Client: The target is a universal stress protein from Alphaproteobacteria, possibly one domain of it: MTDVVKKVYDTEDDNQRIFLVVVDNSEEMLVALRFACMRAKSLGGRVALFRDIEPSDYHHWAAVSDLMQQEAREAAEERLNELAQEVVELSGQIPALYIRAGPIEEELIALINEEPTISVLVLAASASKDGPGPLVSHLIGKGTNSCRIPITIVPGNLSASQIDALA

The starting minibinder is: SRRRATEKFAGFMARQSKRMPPEELKALFLKAVGAEPEEDQRMVLEVLRRRRDAGDPGAKLLIDILMAQ

A model of the two together, with the target as the first chain:
Amino acid sequence: MTDVVKKVYDTEDDNQRIFLVVVDNSEEMLVALRFACMRAKSLGGRVALFRDIEPSDYHHWAAVSDLMQQEAREAAEERLNELAQEVVELSGQIPALYIRAGPIEEELIALINEEPTISVLVLAASASKDGPGPLVSHLIGKGTNSCRIPITIVPGNLSASQIDALA
Amino acid sequence: SRRRATEKFAGFMARQSKRMPPEELKALFLKAVGAEPEEDQRMVLEVLRRRRDAGDPGAKLLIDILMAQ
Repeated sequence: MTDVVKKVYDTEDDNQRIFLVVVDNSEEMLVALRFACMRAKSLGGRVALFRDIEPSDYHHWAAVSDLMQQEAREAAEERLNELAQEVVELSGQIPALYIRAGPIEEELIALINEEPTISVLVLAASASKDGPGPLVSHLIGKGTNSCRIPITIVPGNLSASQIDALA
Repeated sequence: SRRRATEKFAGFMARQSKRMPPEELKALFLKAVGAEPEEDQRMVLEVLRRRRDAGDPGAKLLIDILMAQ
């Protein structure tokens, strides 16, 4: 009885791995998201979602810069809440949500350092002839030296069935 | 890029048509655009025209407000 009860409680509290997904407008982001959800489901972990807001997109239009950044934050919140529903359906747990304003490479690393529970970064490489995408390219190069957690890079053109088989 | 920032500005202004009266929308647009070089002013108008032609009702409304006598 005691061992069975402890096992049940440990299972309910076992949220040891948090898979971080970077949310952007790319098609391959959805591949990274699904992979992270399936890994989290398999391991009893959680997903975290990160959206960056690039201030340089707005500062040129000084008279409306603050309004535009506020609208961008609201849109990011709406998008993350939509994806959170998908994360619950696929992984079984509510994701952590993060929105930061700043250069994405710096803000991503800062988030990872500030949140020690984040244990894996999941990215999808673009299948484009132009390379795997700027964030993946940055992290493979200089960025991996400053990233304290493993980075999983999946091919960005995987189908849902391929993702589910691999995760 | 300058083009991407201009596209975000045009989209933002088109969306504000649902949030403020035409007089306020026009004043805000002219204040924001008037602070910028002529080349950027022309680029904004080009982007707004393209959005209108693609079916954006906020862009159409803003253009109509700017063209009104």

Where do they meet?

Consultant: At a target loop containing D57, H60, W61 and V64, and the following helix, with L67, M68 and E71. All structures and binding effects here are computed estimates, with no experimental test behind them.

Client: The first mutant has R19→N in binder helix 1 and V44→W in helix 3. R19 has no steady partner, while V44 rests on target W61. Which way would predicted binding move?

Consultant: Sharply downward, the prediction says, with no reliable bound arrangement. Tryptophan may be too bulky beside W61, though either replacement could be responsible.

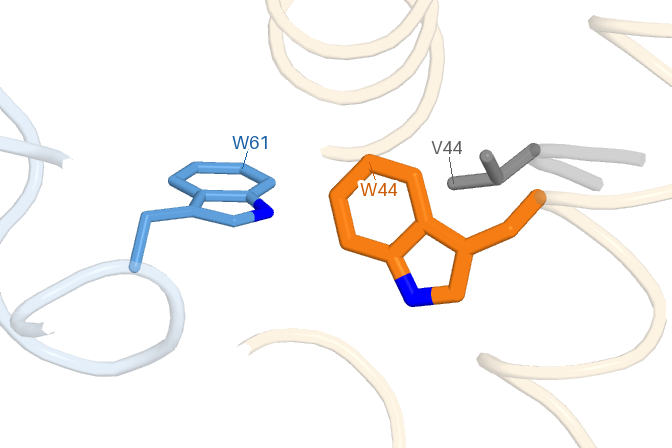
V44→W beside target W61, with the old side chain gray, the new one orange and target residues blue. The close-ups each come from a single predicted structure, whose polar contacts are dashed; some don't hold up in repeat predictions, and the text doesn't count them.

Client: Is F9→L with A32→P predicted to bind more tightly than the running best, still the start? F9 in helix 1 contacts target W61, V64 and M68; A32 in helix 2 contacts V64.

Consultant: No, far less tightly by prediction, and its placement is uncertain. Leucine offers less hydrophobic surface, and proline probably distorts helix 2.

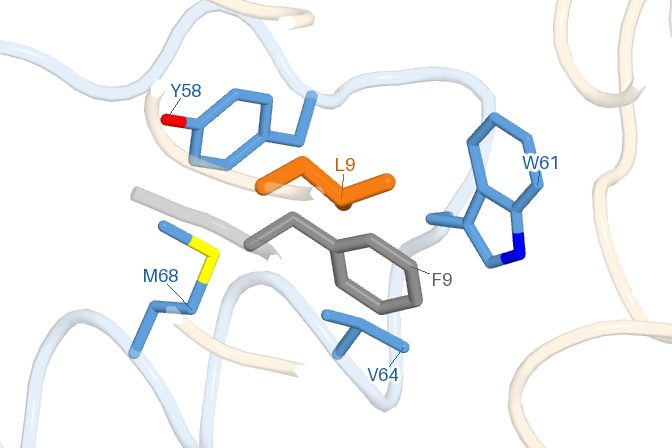
F9→L among target Y58, W61, V64 and M68.

Client: In helix 1, T6 touches target W61, and R15 forms a salt bridge with target E71. True or false: T6→S with R15→T is expected to cost binding.

Consultant: True, the predicted loss is large, and no convincing complex emerges. Serine lacks threonine's methyl group, and threonine has neither arginine's reach nor its charge, so both contacts may suffer.

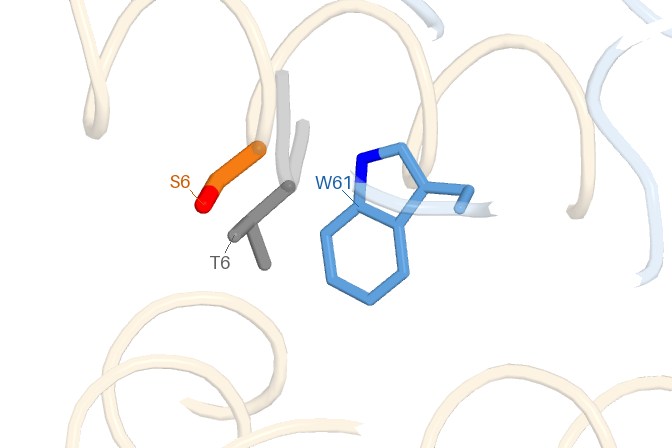
T6→S next to target W61.

Client: Summarise the consequence of R15→Q with V44→E, at the residues facing target E71 and W61.

Consultant: Greatly reduced predicted binding, without a dependable pose. Glutamine cannot form a salt bridge, and glutamate probably puts an unwelcome charge against the tryptophan ring.

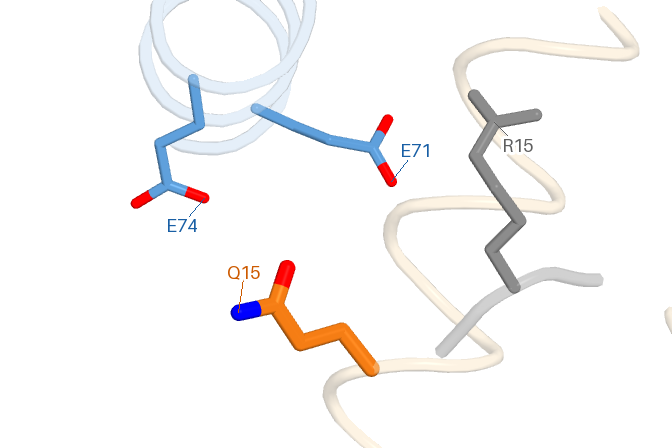
R15→Q near target E71 and E74, with the mutant laid onto the earlier pose.

Client: In helix 2, A32 touches target V64 and V33 grazes target W61. A32→K with V33→I would impair modelled recognition. True?

Consultant: True, severely, in the model, which cannot place the binder with confidence. Both side chains grow, possibly crowding a close approach to the target loop.

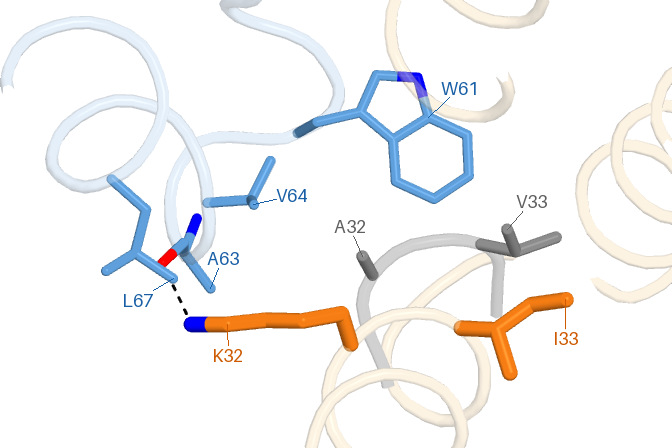
A32→K and V33→I near target W61, A63, V64 and L67.

Client: Where would A5→K with I63→A take computed binding? A5 in helix 1 lies against target D57; binder I63 in helix 4 has no regular contact.

Consultant: Upward, by prediction, making this the running best. K5 keeps the D57 contact and adds a backbone hydrogen bond with target W61, while binder A63 stays out of contact. Lysine plausibly suits the acidic surroundings, though neither replacement is tested alone.

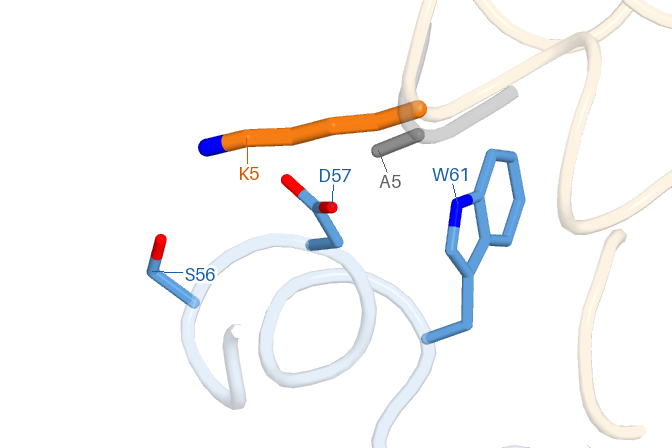
A5→K near target S56, D57 and W61.

Client: Does adding R15→I and D40→V tighten predicted binding? R15 pairs with target E71, and D40 in helix 3 now only brushes target H60.

Consultant: No, modelled binding is much weaker, with no trustworthy placement. Isoleucine cannot pair with E71's charge, which may mask whatever valine does.

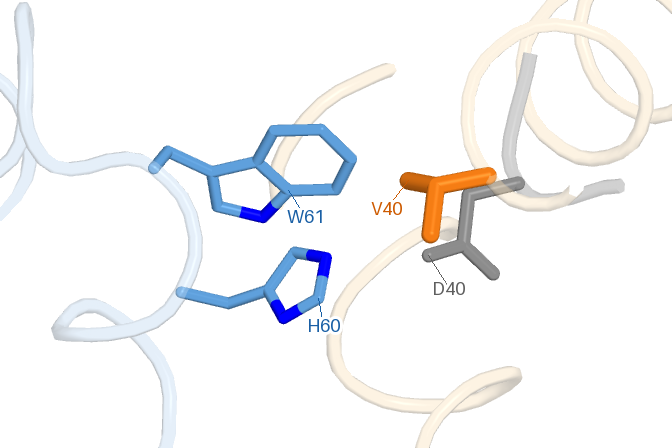
D40→V near target H60 and W61.

Client: True or false: R15→K with Q16→D is predicted to lose binding. Besides R15's salt bridge, neighbouring Q16 makes slight contact with target E71.

Consultant: True, a heavy loss is expected, and the pose is unresolved. Lysine keeps the charge but may not match arginine's geometry, and aspartate could repel E71.

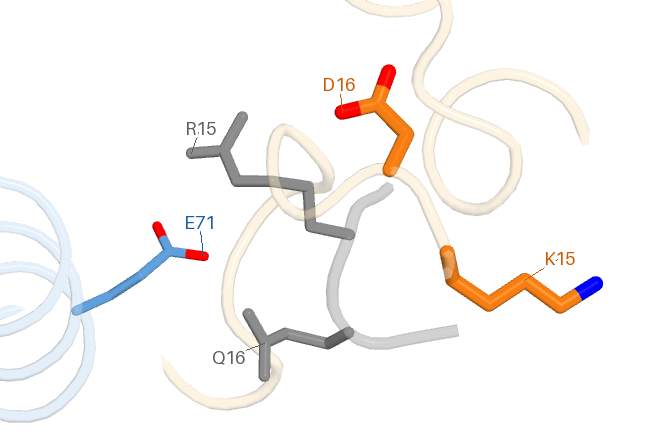
R15→K and Q16→D near target E71, with the mutant laid onto the earlier pose.

Client: Sum up D40→L with V44→L in helix 3, where D40 skims target H60 and V44 leans on target W61.

Consultant: Enhanced predicted binding, so both carry forward into the running best. Both leucines pack against W61, binder T6 gains a hydrogen bond to it, and binder R2 reaches H60. Binder F9, R15 and K31 lose packing with target M68, E71 and A63, respectively. A better hydrophobic cover for W61 probably outweighs those losses.

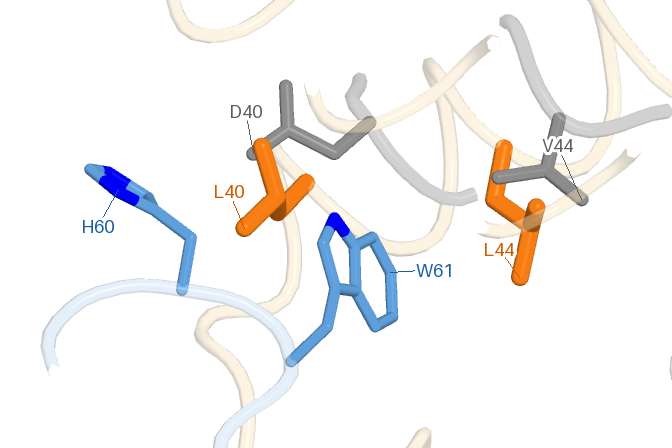
D40→L and V44→L beside target H60 and W61.

Client: In helix 1, R4 forms a salt bridge with target E54, and F12 spans target V64, L67, M68 and E71. Would R4→H with F12→L be expected to impair recognition?

Consultant: Yes, badly, by prediction, leaving no credible complex. Histidine is mostly uncharged, and leucine probably covers less of that broad patch than the phenyl ring does.

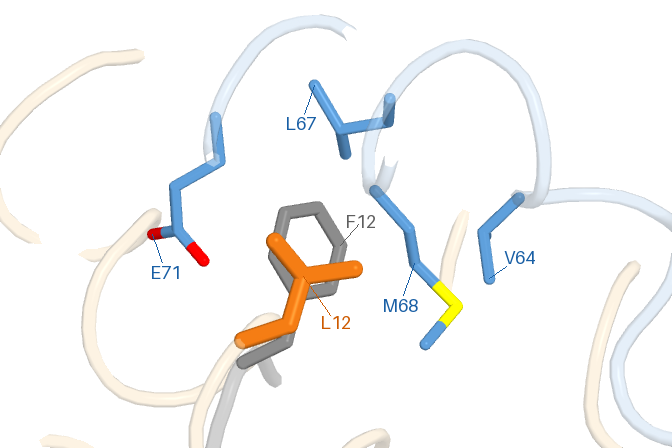
F12→L facing target V64, L67, M68 and E71.

Client: Which direction for K5→L with L40→K? K5 now touches target H60 and forms a salt bridge with D57, while L40 sits on W61.

Consultant: Downward, in the model. L5 still touches D57 and H60, without the salt bridge. K40 contacts H60 and W61 and hydrogen-bonds to H60's backbone. Binder F9 regains M68, but binder T6 and E36 lose hydrogen bonds to W61, and R2 leaves H60. The charge seems better placed at position 5 than at 40.

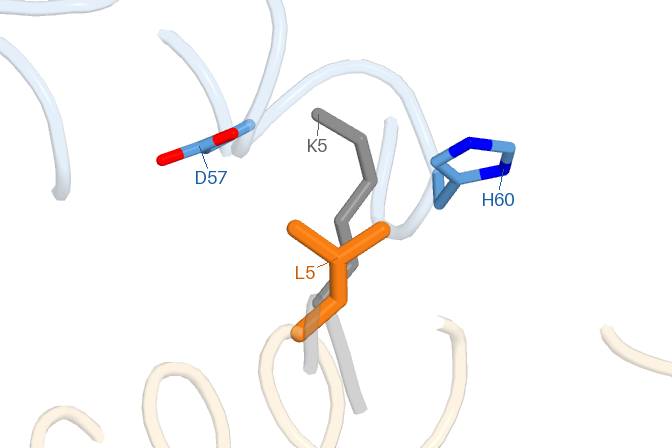
K5→L beside target D57 and H60.

Client: Is R2→F with M13→V predicted to be a tighter binder? In helix 1, R2 lies against target H60 and M13 hardly reaches target V64.

Consultant: No, it is predicted to be far weaker, with its position in doubt. Phenylalanine removes positive charge near an acidic loop, and valine is a poorer helix former; either might matter.

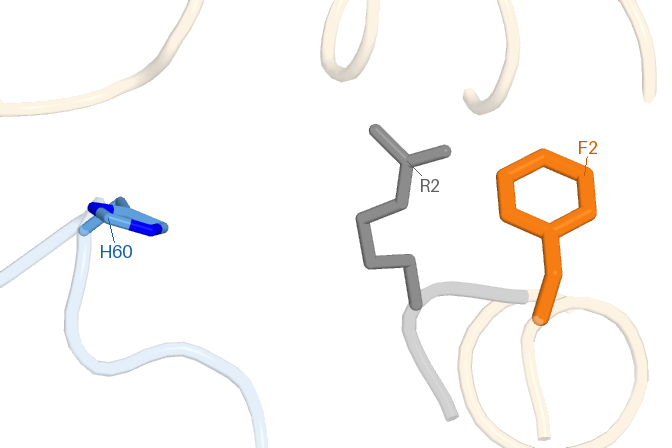
R2→F near target H60.

Client: F9 covers target W61 and V64. E36, in a binder loop, touches W61 and hydrogen-bonds to its backbone. True or false: F9→I with E36→Q would sacrifice modelled binding.

Consultant: True, predicted binding falls. I9 contacts target Y58, W61 and M68 but not V64, and Q36 still touches W61 but bonds to H60's backbone. Binder K5 and L28 gain contacts, while T6 loses W61 and R2 loses H60. The loop apparently sits differently, and less favorably.

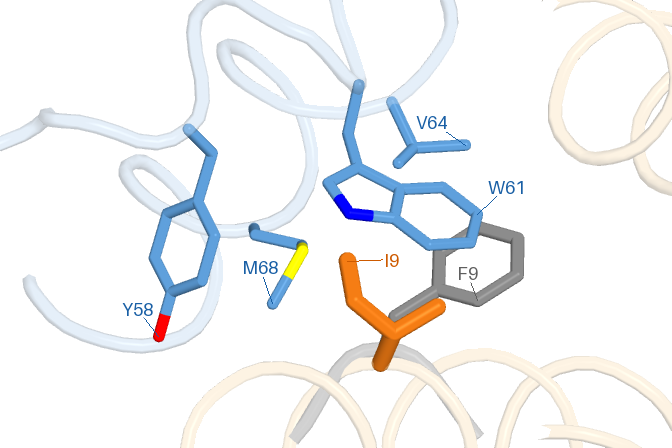
F9→I among target Y58, W61, V64 and M68.

Client: Summarise K5→R with L28→F. K5 engages target D57 and H60, and L28 in helix 2 meets target V64.

Consultant: Strongly reduced binding is expected, with no well-defined complex. The charge is preserved, so the extra bulk of either residue may be the difficulty.

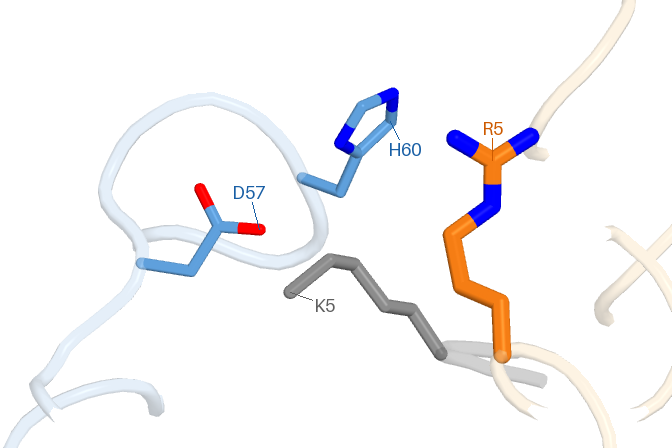
K5→R near target D57 and H60, with the mutant laid onto the earlier pose.

Client: F9→V with R15→H changes the residue on target W61 and V64 and the one paired with E71. Predicted recognition would suffer. True?

Consultant: True, and greatly, according to the prediction. V9 touches W61, V64 and M68, but H15 scarcely reaches E71. Binder L28 gains target L67, while R2 and K5 lose packing on H60 and D57. The missing salt bridge and smaller hydrophobic side chain probably both count.

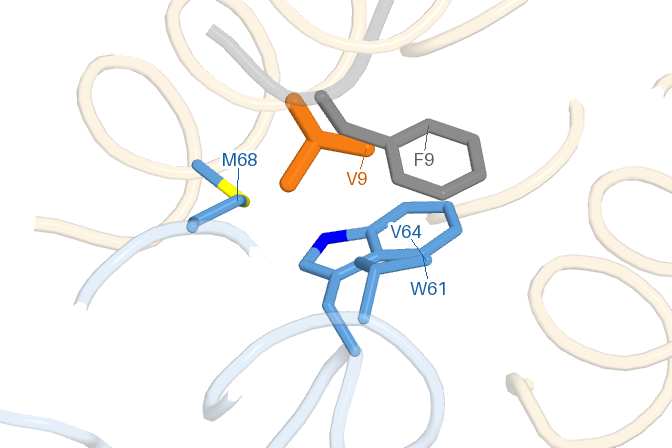
F9→V facing target W61, V64 and M68.

Client: How would F12→L with R19→K move computed binding? F12 covers target V64, L67, M68 and E71, and R19 now also forms a salt bridge with E71.

Consultant: Steeply downward in the model, with no secure placement. Both mutants containing F12→L fare this way, which suggests the ring matters, although each has a second replacement.

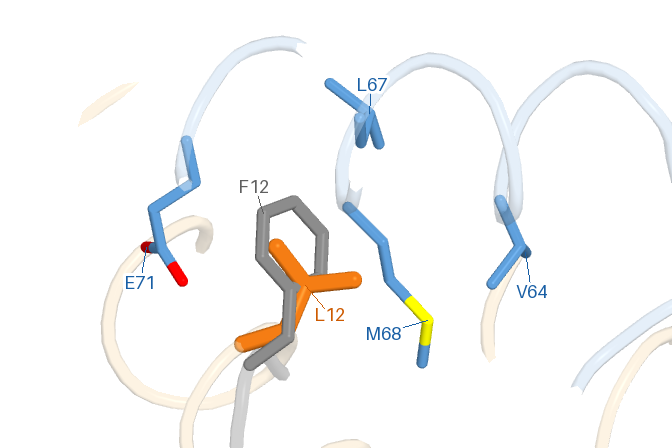
F12→L against target V64, L67, M68 and E71.

Client: Is A14→G in helix 1 with E46→S in helix 3 predicted to bind more tightly than the running best? Neither original residue has a lasting target contact.

Consultant: Yes, more tightly by prediction, and both are kept. Neither new residue contacts the target steadily, though binder E36 gains a hydrogen bond to the backbone of target A62. The contacts do not explain how these replacements help.

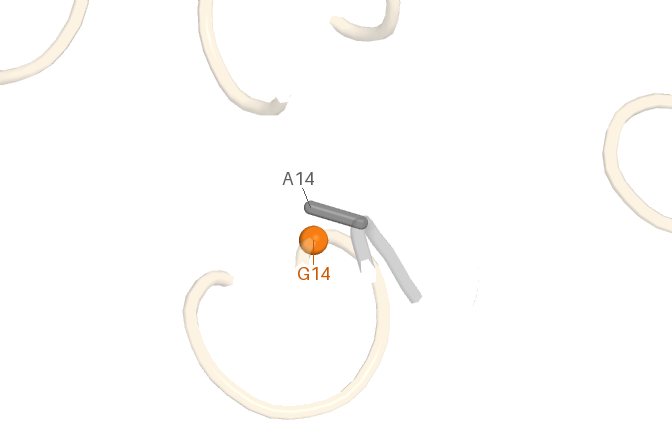
A14→G, with no target residue close enough to be drawn.

Client: Which design is best overall?

Consultant: That one, combining A5→K, A14→G, D40→L, V44→L, E46→S and I63→A. Its predicted binding is far better than the start's, and its interface is confidently modelled: SRRRKTEKFAGFMGRQSKRMPPEELKALFLKAVGAEPEELQRMLLSVLRRRRDAGDPGAKLLADILMAQ

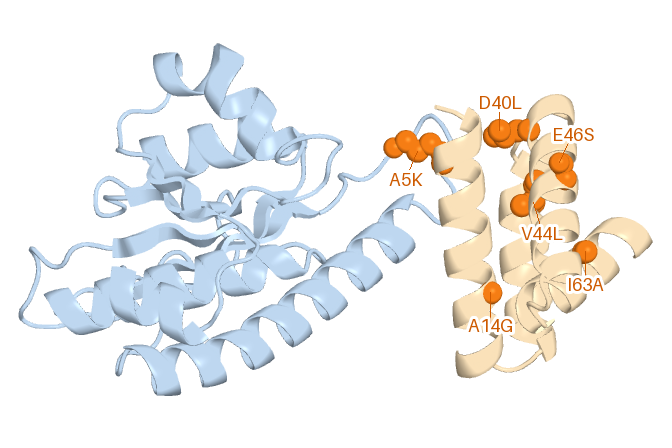
The whole final complex, with the target pale blue, the binder pale orange and side chains that differ from the start as orange spheres.

Client: What does this target want from a binder?

Consultant: The predictions favor a hydrophobic centre flanked by positive charge. Target W61 is surrounded by binder F9, L40 and L44, with hydrogen bonds from binder T6 and E36. Binder F12 and L28 cover the patch around target V64 and L67. At one edge, binder R4, K5 and K8 pair with target E54, and K5 also with D57; at the other, binder R15 and R19 pair with target E71.

Since replacements come in pairs, individual blame is uncertain. Still, the predictions favor keeping arginine at binder position 15, lysine at 5 and a small residue at 32. They argue against smaller aliphatic side chains in place of F9 or F12, charges at 40 or 44, and bulky rings at 28 or 44.